The target is an HTH hxlR-type domain-containing protein from Methanobacteriaceae.

Target sequence: MSNKKCPARQVETLIKVITKRWNLQILYDMFNGKRHFNEFKENKPDLLNKTLSRCLHELESNYLIIKKINSNDEKDTEYILTENGRLLNRVIYDLMVYSMEIDKNNEYFTEEYKKIMKKQAKITLNIE

Starting nanobody, numbered sequentially along the chain: QVQLVESGGGLVQAGGSLRLSCAASGITSSIFPEGWYRQAPGKERELVAGIFVRTGWKYYADSVKGRFTISRDNAKNTVYLQMNSLKPEDTAVYYCAAVVYTFYFRLYWGQGTQVTVSS

Computed backbone of the complex, before any changes:
């Protein structure tokens, strides 16, 4: 039985998560207070139920979220960030900032708007 | 499909008042009218006032502080801009902006309403 752990395995796991089409967006939705299956589908018309189920299972199997059944009725299922999932907050924040900064022709991204949006993103993502 | 409907623009004499409104319709999700931009001919678009749903924070450009008041009716998903003590410098097209709180900060825009302040 091997007890060896490759130091690069954690980076490989992160790359797998961040390269999937929906995983970071679903994690961001959880920072934003969404917890129920149907909430993750809001504003994602291309996200099929089958695909969402697969994404949630993958996130859970990578210890980024947990599935919580709050009663004897599985209809009341919540998906909640773990401590490991919360550690992605700065990765998500920097990607959001990057996307605003590279959109140079967007006349609505004034410097004042970008400052306000960064402040709101830090609150959502629990970044000091 | 998101639609933003702006109203309340027009011609007014200096010192007068106007009230702009912007209603969002079409869906019940995370799309919130949150602010007003303006653009005068030959000038860059500027953020004039905002009321930000997540924090409850209000923003006013220095040029309008004390004269403009932004408010929100959550039941109607409508944002209002009360403009008092209007000056010729306030002449511009005023655009309502709505934010979708997703990973990409997607923005939606109204068609604009003309405000003209004569001296």
């Amino acid at each position: 039985m091997s007890n060896k752990k490759c130091p690069a395995r954690q980076v490989e796991t992160l790359i797998k998560v961040i390269t999937k089409r929906w995983n970071l967006q679903i994690l961001y939705d959880m920072f934003n207070g969404k917890r129920h299956f149907n909430e993750f589908k809001e504003n994602k018309p291309d996200l099929l139920n089958k695909t969402l189920s697969r994404c949630l299972h993958e996130l859970e199997s990578n210890y980024l979220i947990i599935k919580k059944i709050n009663s004897n009725d599985e209809k009341d299922t919540e998906y909640i960030l773990t401590e490991n999932g919360r550690l992605l907050n700065r990765v998500i924040y920097d990607l959001m900032v990057y996307s605003m900064e590279i959109d140079k022709n967007n006349e609505y991204f004034t410097e004042e708007y970008k400052k306000i949006m960064k402040k709101q993103a830090k609150i959502t993502l629990n970044i000091e | 499909q998101v639609q933003l409907v702006e109203s309340g623009g027009g011609l007014v004499q200096a010192g007068g008042s106007l009230r702009l409104s912007c209603a969002a319709s079409g869906i019940t999700s995370s799309i919130f009218p949150e602010g007003w931009y303006r653009q005068a001919p030959g000038k860059e678009r500027e953020l004039v006032a905002g009321i930000f749903v997540r924090t409850g924070w209000k923003y006013y450009a220095d040029s309008v502080k004390g004269r403009f008041t932004i408010s929100r009716d959550n039941a109607k998903n409508t944002v209002y801009l009360q403009m008092n003590s209007l000056k010729p410098e306030d002449t511009a097209v005023y655009y309502c902006a709505a934010v979708v709180y997703t990973f990409y900060f997607r923005l939606y825009w109204g068609q604009g309403t003309q405000v003209t302040v004569s001296s």

All structures and outcomes here are computed predictions, not measurements.

## Variant 1

Q: Should I expect I31V+T102I+F103D to boost binding?

A: No, a decline is predicted, and no reliable pose emerges. The binder's I31 and T102 only graze the target, whereas F103 in CDR3 packs against target Q25, I92, L95 and M96. Putting a charge in this mostly hydrophobic patch is the likeliest cost. The starting design remains the running best.

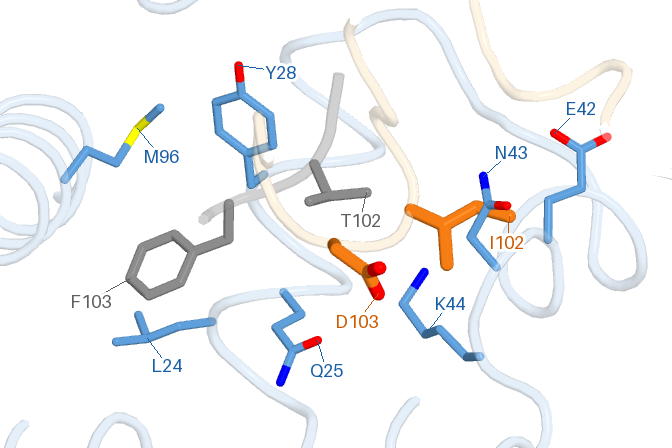
F103D and T102I, laid onto the earlier pose, with old side chains gray, new ones orange and target residues, including Q25, Y28 and M96, blue. Each close-up shows one of several predicted models, with close polar atoms joined by dashes; the text follows the consensus of the predictions, so the two can differ.

## Variant 2

Q: Suppose Y59R+T102F were introduced. What would happen to binding?

A: It is predicted to weaken, with no dependable pose. Arginine removes the CDR2 ring that lies against target E112 and I116. Phenylalanine adds bulk where T102 only brushes target Y28, N43 and M96. Either edit could be responsible.

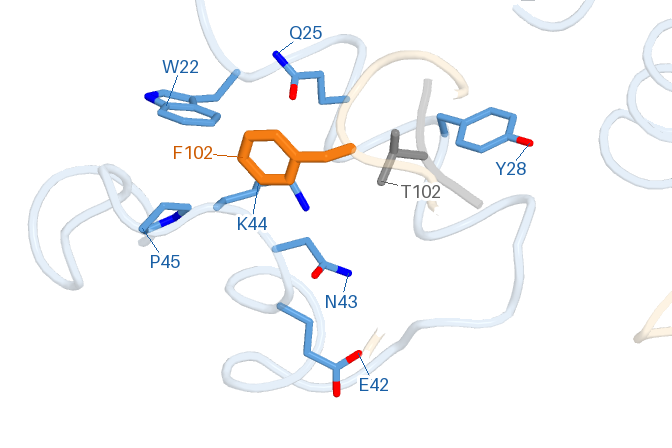
T102F, laid onto the earlier pose, near target Q25, Y28 and N43.

## Variant 3

Q: Could F103D+F105Y give the binder a tighter hold?

A: No, the predicted hold is looser, and the pose is uncertain. Binder F105 sits among target M96, M100, M117 and A121. Both edits bring polar groups to largely nonpolar surfaces, which probably offer little in return for the water those groups must shed.

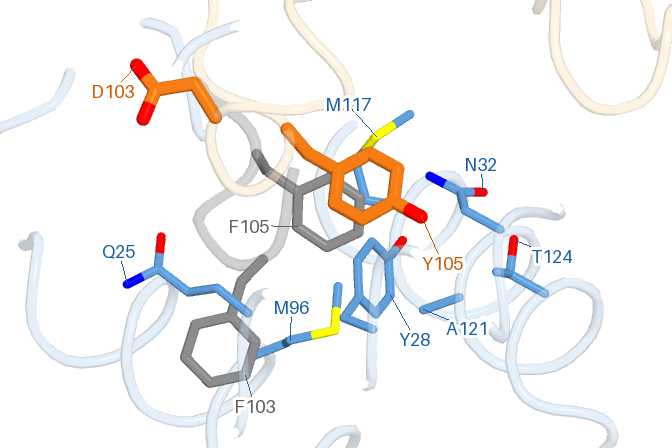
F105Y and F103D, laid onto the earlier pose, near target Q25, M96 and M117.

## Variant 4

Q: Does W57Y+F105M+L107F impair binding?

A: No, predicted binding improves greatly, and this becomes the running best. In CDR3, L107 reached only target Y113, while F107 meets Y108, F109 and Y113, an aromatic cluster that plausibly suits another ring. In CDR2, position 57 moves from target K119 to I116. M105 keeps target M96 and M100 but loses M117 and A121. The three edits cannot be credited separately.

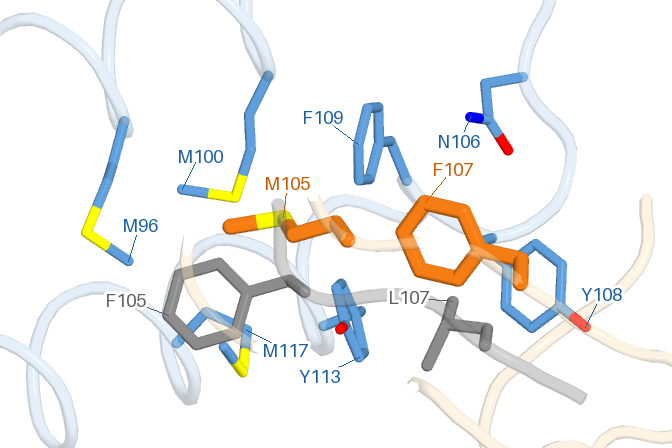
F105M and L107F with target M96, M100, Y108, F109 and Y113.

## Variant 5

Q: Can I order F32Y+F103G without worrying about losing binding?

A: No, predicted binding drops and the pose shifts. Y32 in CDR1 gains a contact with target N43. However, F103 covered target L24, Q25, Y28, I92, L95 and M96, and glycine merely skims L24 and L95. Emptying that patch probably outweighs the gain.

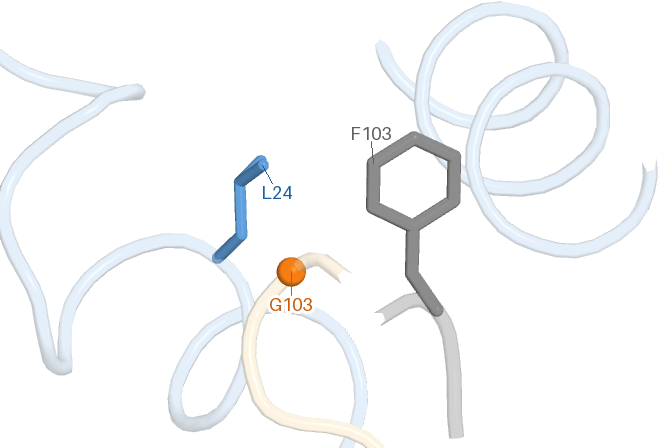
F103G beside target L24, with the old binder laid onto the new pose.

## Variant 6

Q: Would Y104G+M105F bind more weakly than the running best, or more strongly?

A: More strongly, by prediction, so it becomes the running best. Glycine gives up Y104's hydrogen bond to the backbone of target R21 and its packing on Q25. The restored F105, though, reaches target S99, F109 and M117 as well as M96 and M100. The pose shifts, bringing binder F32 onto target M96 and M117. The ring may fill this pocket better, and glycine may let the loop settle.

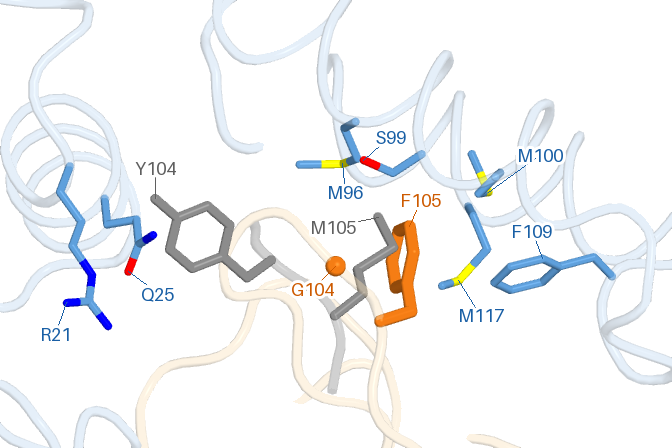
M105F and Y104G with target R21, Q25, M96, F109 and M117.

## Variant 7

Q: Should I expect S29P+Y101E to boost binding?

A: No, the prediction is a decline, with a shifted pose. Binder Y101 packed on target Y28 and M96 and hydrogen-bonded to the backbone of L95 and M96. Glutamate instead forms a salt bridge with target K34 but lies near the like-charged D29, probably a poor trade. Proline in CDR1 loses only a faint touch on target N32.

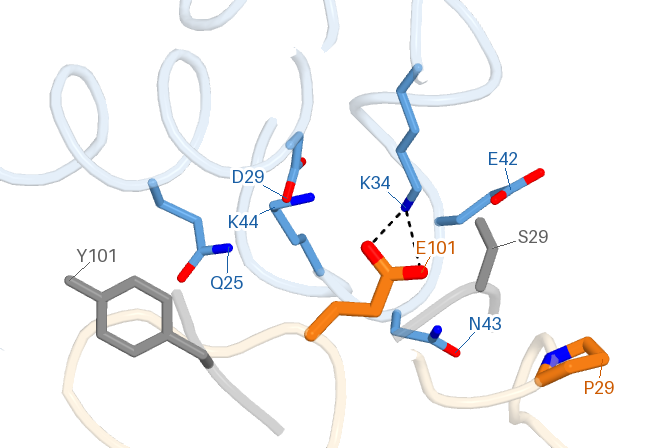
Y101E and S29P near target D29, K34 and N43, with the old binder laid onto the new pose.

## Variant 8

Q: Suppose S30M+F52W were introduced. What would happen to binding?

A: It is predicted to improve, making this the running best. In CDR1, S30 hardly reached target N32, while the longer M30 packs on Y28 and N43. In CDR2, W52 keeps target I116, M117 and Q120 and adds Y113. Binder S29 also gains a hydrogen bond to target E42. Both larger side chains appear to extend the interface without displacing it.

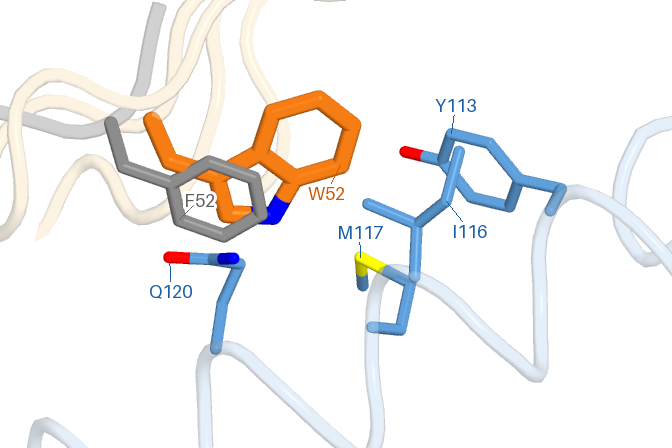
F52W against target Y113, I116, M117 and Q120.

## Variant 9

Q: Could M30T+F32V give the binder a tighter hold?

A: No, the modelled hold is far looser, and the pose moves. Both new residues make backbone hydrogen bonds with target N43. But position 30 leaves target Y28, and valine abandons F32's packing on target M96, M117, Q120 and A121. The new bonds apparently cannot replace that buried surface.

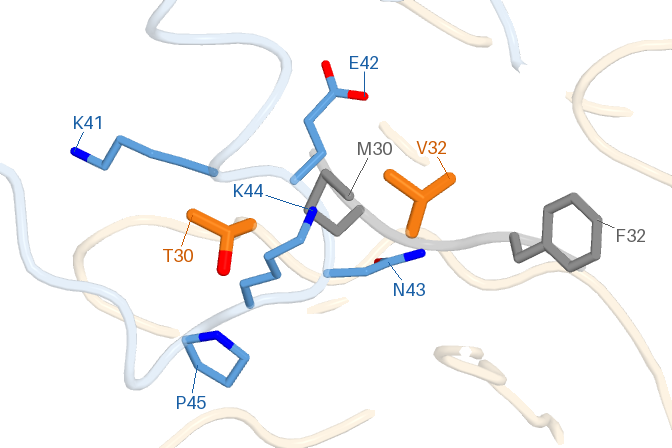
M30T and F32V near target K41, N43 and P45, with the old binder laid onto the new pose.

## Variant 10

Q: Does I27T+Y57S impair binding?

A: Yes, predicted binding is severely impaired. Threonine in CDR1 loses I27's contact with target N43. Y57 rested on target I116 and Q120, and serine scarcely reaches Q120. Binder F32 also loses target M96, Q120 and A121, suggesting that these outer contacts help seat the center.

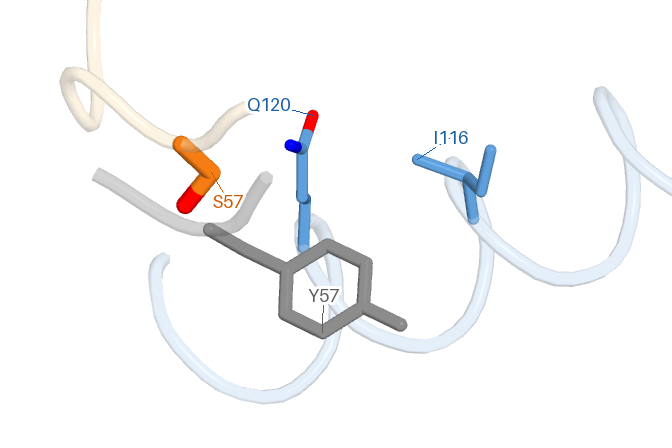
Y57S beside target I116 and Q120.

## Variant 11

Q: Can I order Y59F+Y101E without worrying about losing binding?

A: No, predicted binding falls sharply, and no trustworthy pose remains. Y59F removes just a hydroxyl from the ring against target E112 and I116. Y101E again replaces the ring and its backbone hydrogen bonds near target M96 with a charge, making it the stronger suspect.

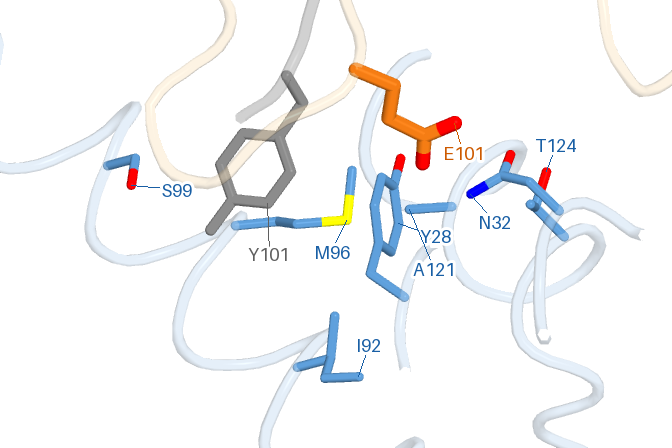
Y101E, laid onto the earlier pose, near target Y28, I92 and M96.

## Variant 12

Q: Would S29Y+W52F bind more weakly than the running best, or more strongly?

A: Far more weakly, by prediction. Binder S29 hydrogen-bonded to target K34 and E42, whereas tyrosine only grazes E42 and N43. Returning to F52 gives up that position's contact with target Y113. This fits a preference for a small polar residue at 29 and the larger ring at 52, though neither is tested alone.

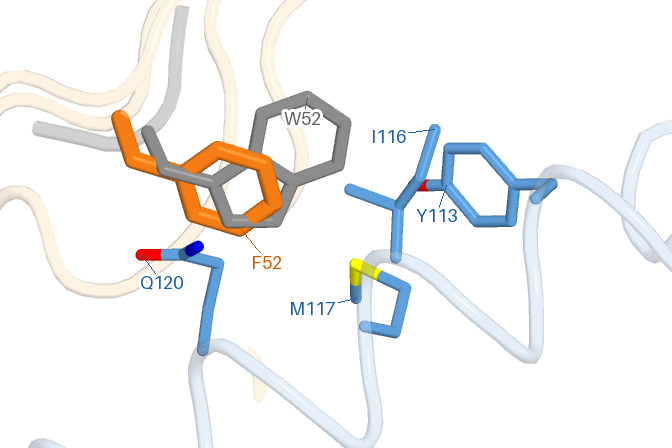
W52F with target Y113, I116, M117 and Q120.

## Variant 13

Q: Should I expect P33L+T55V to boost binding?

A: No, a steep decline is predicted, without a reliable pose. Binder P33 packs on target M117 and may stiffen CDR1. T55 in CDR2 packs on target Q120 and I123 and hydrogen-bonds to Q120. Valine has a similar shape but no hydroxyl for such a bond.

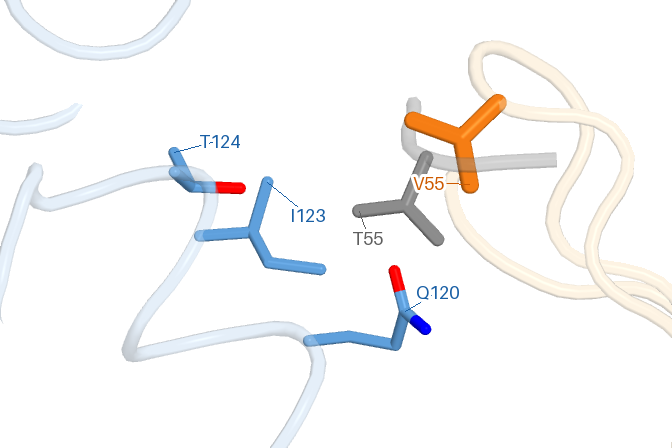
T55V near target Q120, I123 and T124.

## Variant 14

Q: Suppose P33L+Y59F+F105Y were introduced. What would happen to binding?

A: It is predicted to weaken greatly, again with no settled pose. Tyrosine adds a hydroxyl where F105 nestles among target M96, S99, M100, F109 and M117, perhaps crowding the pocket. Each of these edits has appeared in an earlier weaker variant, but never alone, so the cause stays open.

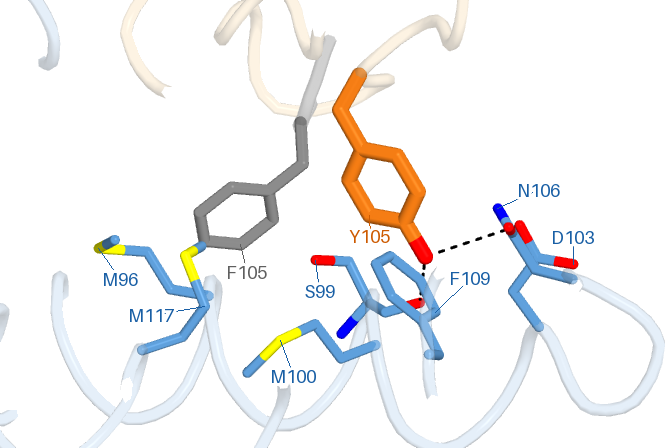
F105Y among target M96, S99, M100, F109 and M117.

## Variant 15

Q: Could F103Y+F107I give the binder a tighter hold?

A: No, the computed hold is much looser. I107 still packs on target Y108 and F109. Y103, however, leaves the patch of target L24, Q25, Y28, I92 and L95 to hydrogen-bond with the backbone of K20 and R21. Its hydroxyl may draw the ring away from the nonpolar site.

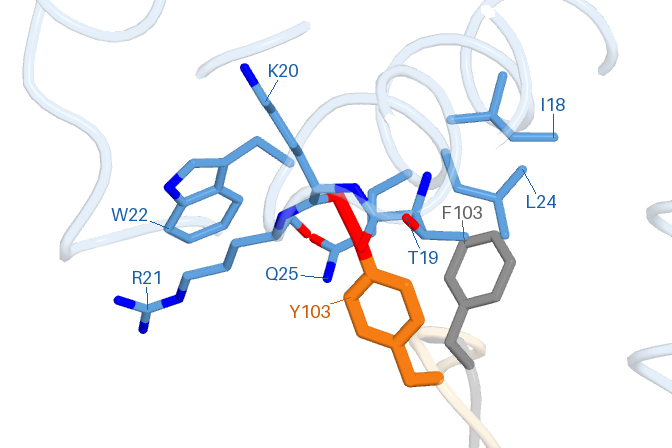
F103Y with target K20, R21, L24 and Q25.

## Variant 16

Q: Does R54S+Y57N impair binding?

A: Yes, heavily in the prediction, and the pose is unresolved. R54 in CDR2 packs on target N32 and hydrogen-bonds to its backbone, probably beyond serine's reach. Asparagine removes the ring that covered target I116 and Q120.

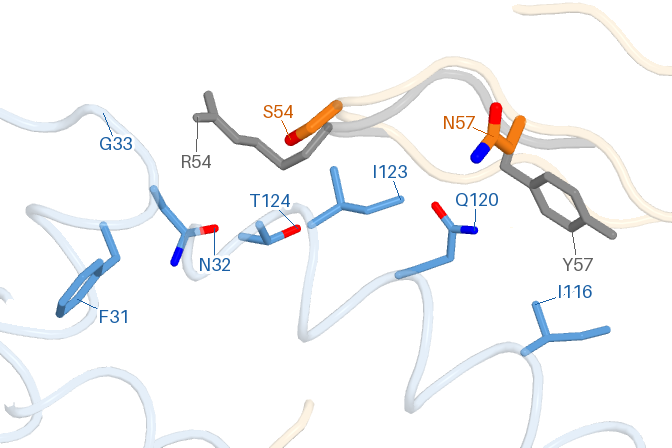
R54S and Y57N, laid onto the earlier pose, near target N32, I116 and Q120.

## The overall best

Variant 8 is the overall best, with a confidently modelled interface and far better predicted binding than the start. It carries S30M+F52W+W57Y+Y104G+L107F, with position 105 back to phenylalanine.

Final sequence: QVQLVESGGGLVQAGGSLRLSCAASGITSMIFPEGWYRQAPGKERELVAGIWVRTGYKYYADSVKGRFTISRDNAKNTVYLQMNSLKPEDTAVYYCAAVVYTFGFRFYWGQGTQVTVSS

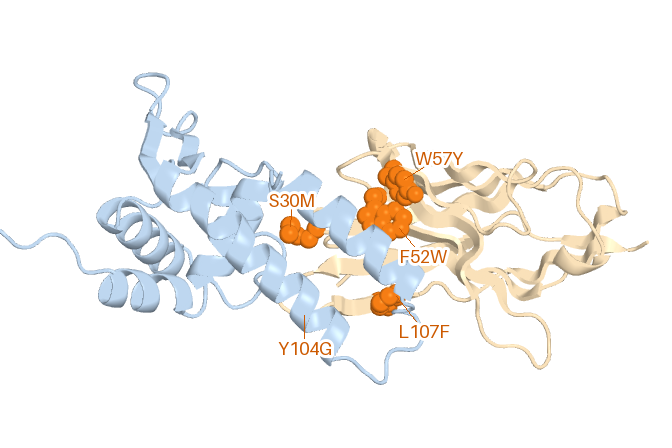
The final complex, with the target pale blue, the binder pale orange and side chains that differ from the start as orange spheres.

## What this target wants

The predictions favor aromatic packing across the target's helices. Binder F103 covers target L24, Y28, I92 and L95, while F105 and F32 gather around M96 and M117. Y101 adds both packing and backbone hydrogen bonds. Binder W52, Y57 and Y59 line target I116, and F107 joins framework Y37, R45 and W109 around target Y108.

At the edges, they favor nonpolar side chains at binder 27 and 30, proline at 33, and hydrogen bonds from S29, R54 and T55 to target K34/E42, N32 and Q120, respectively. Glycine is accommodated at binder 104.

Because edits always came in groups, single-position preferences are inferences. The predictions argue against acidic residues at binder 101 or 103, hydroxyls on the rings at 103 or 105, and small replacements at 32, 57 or 103. Variants that traded broad packing for new polar contacts generally fared worse.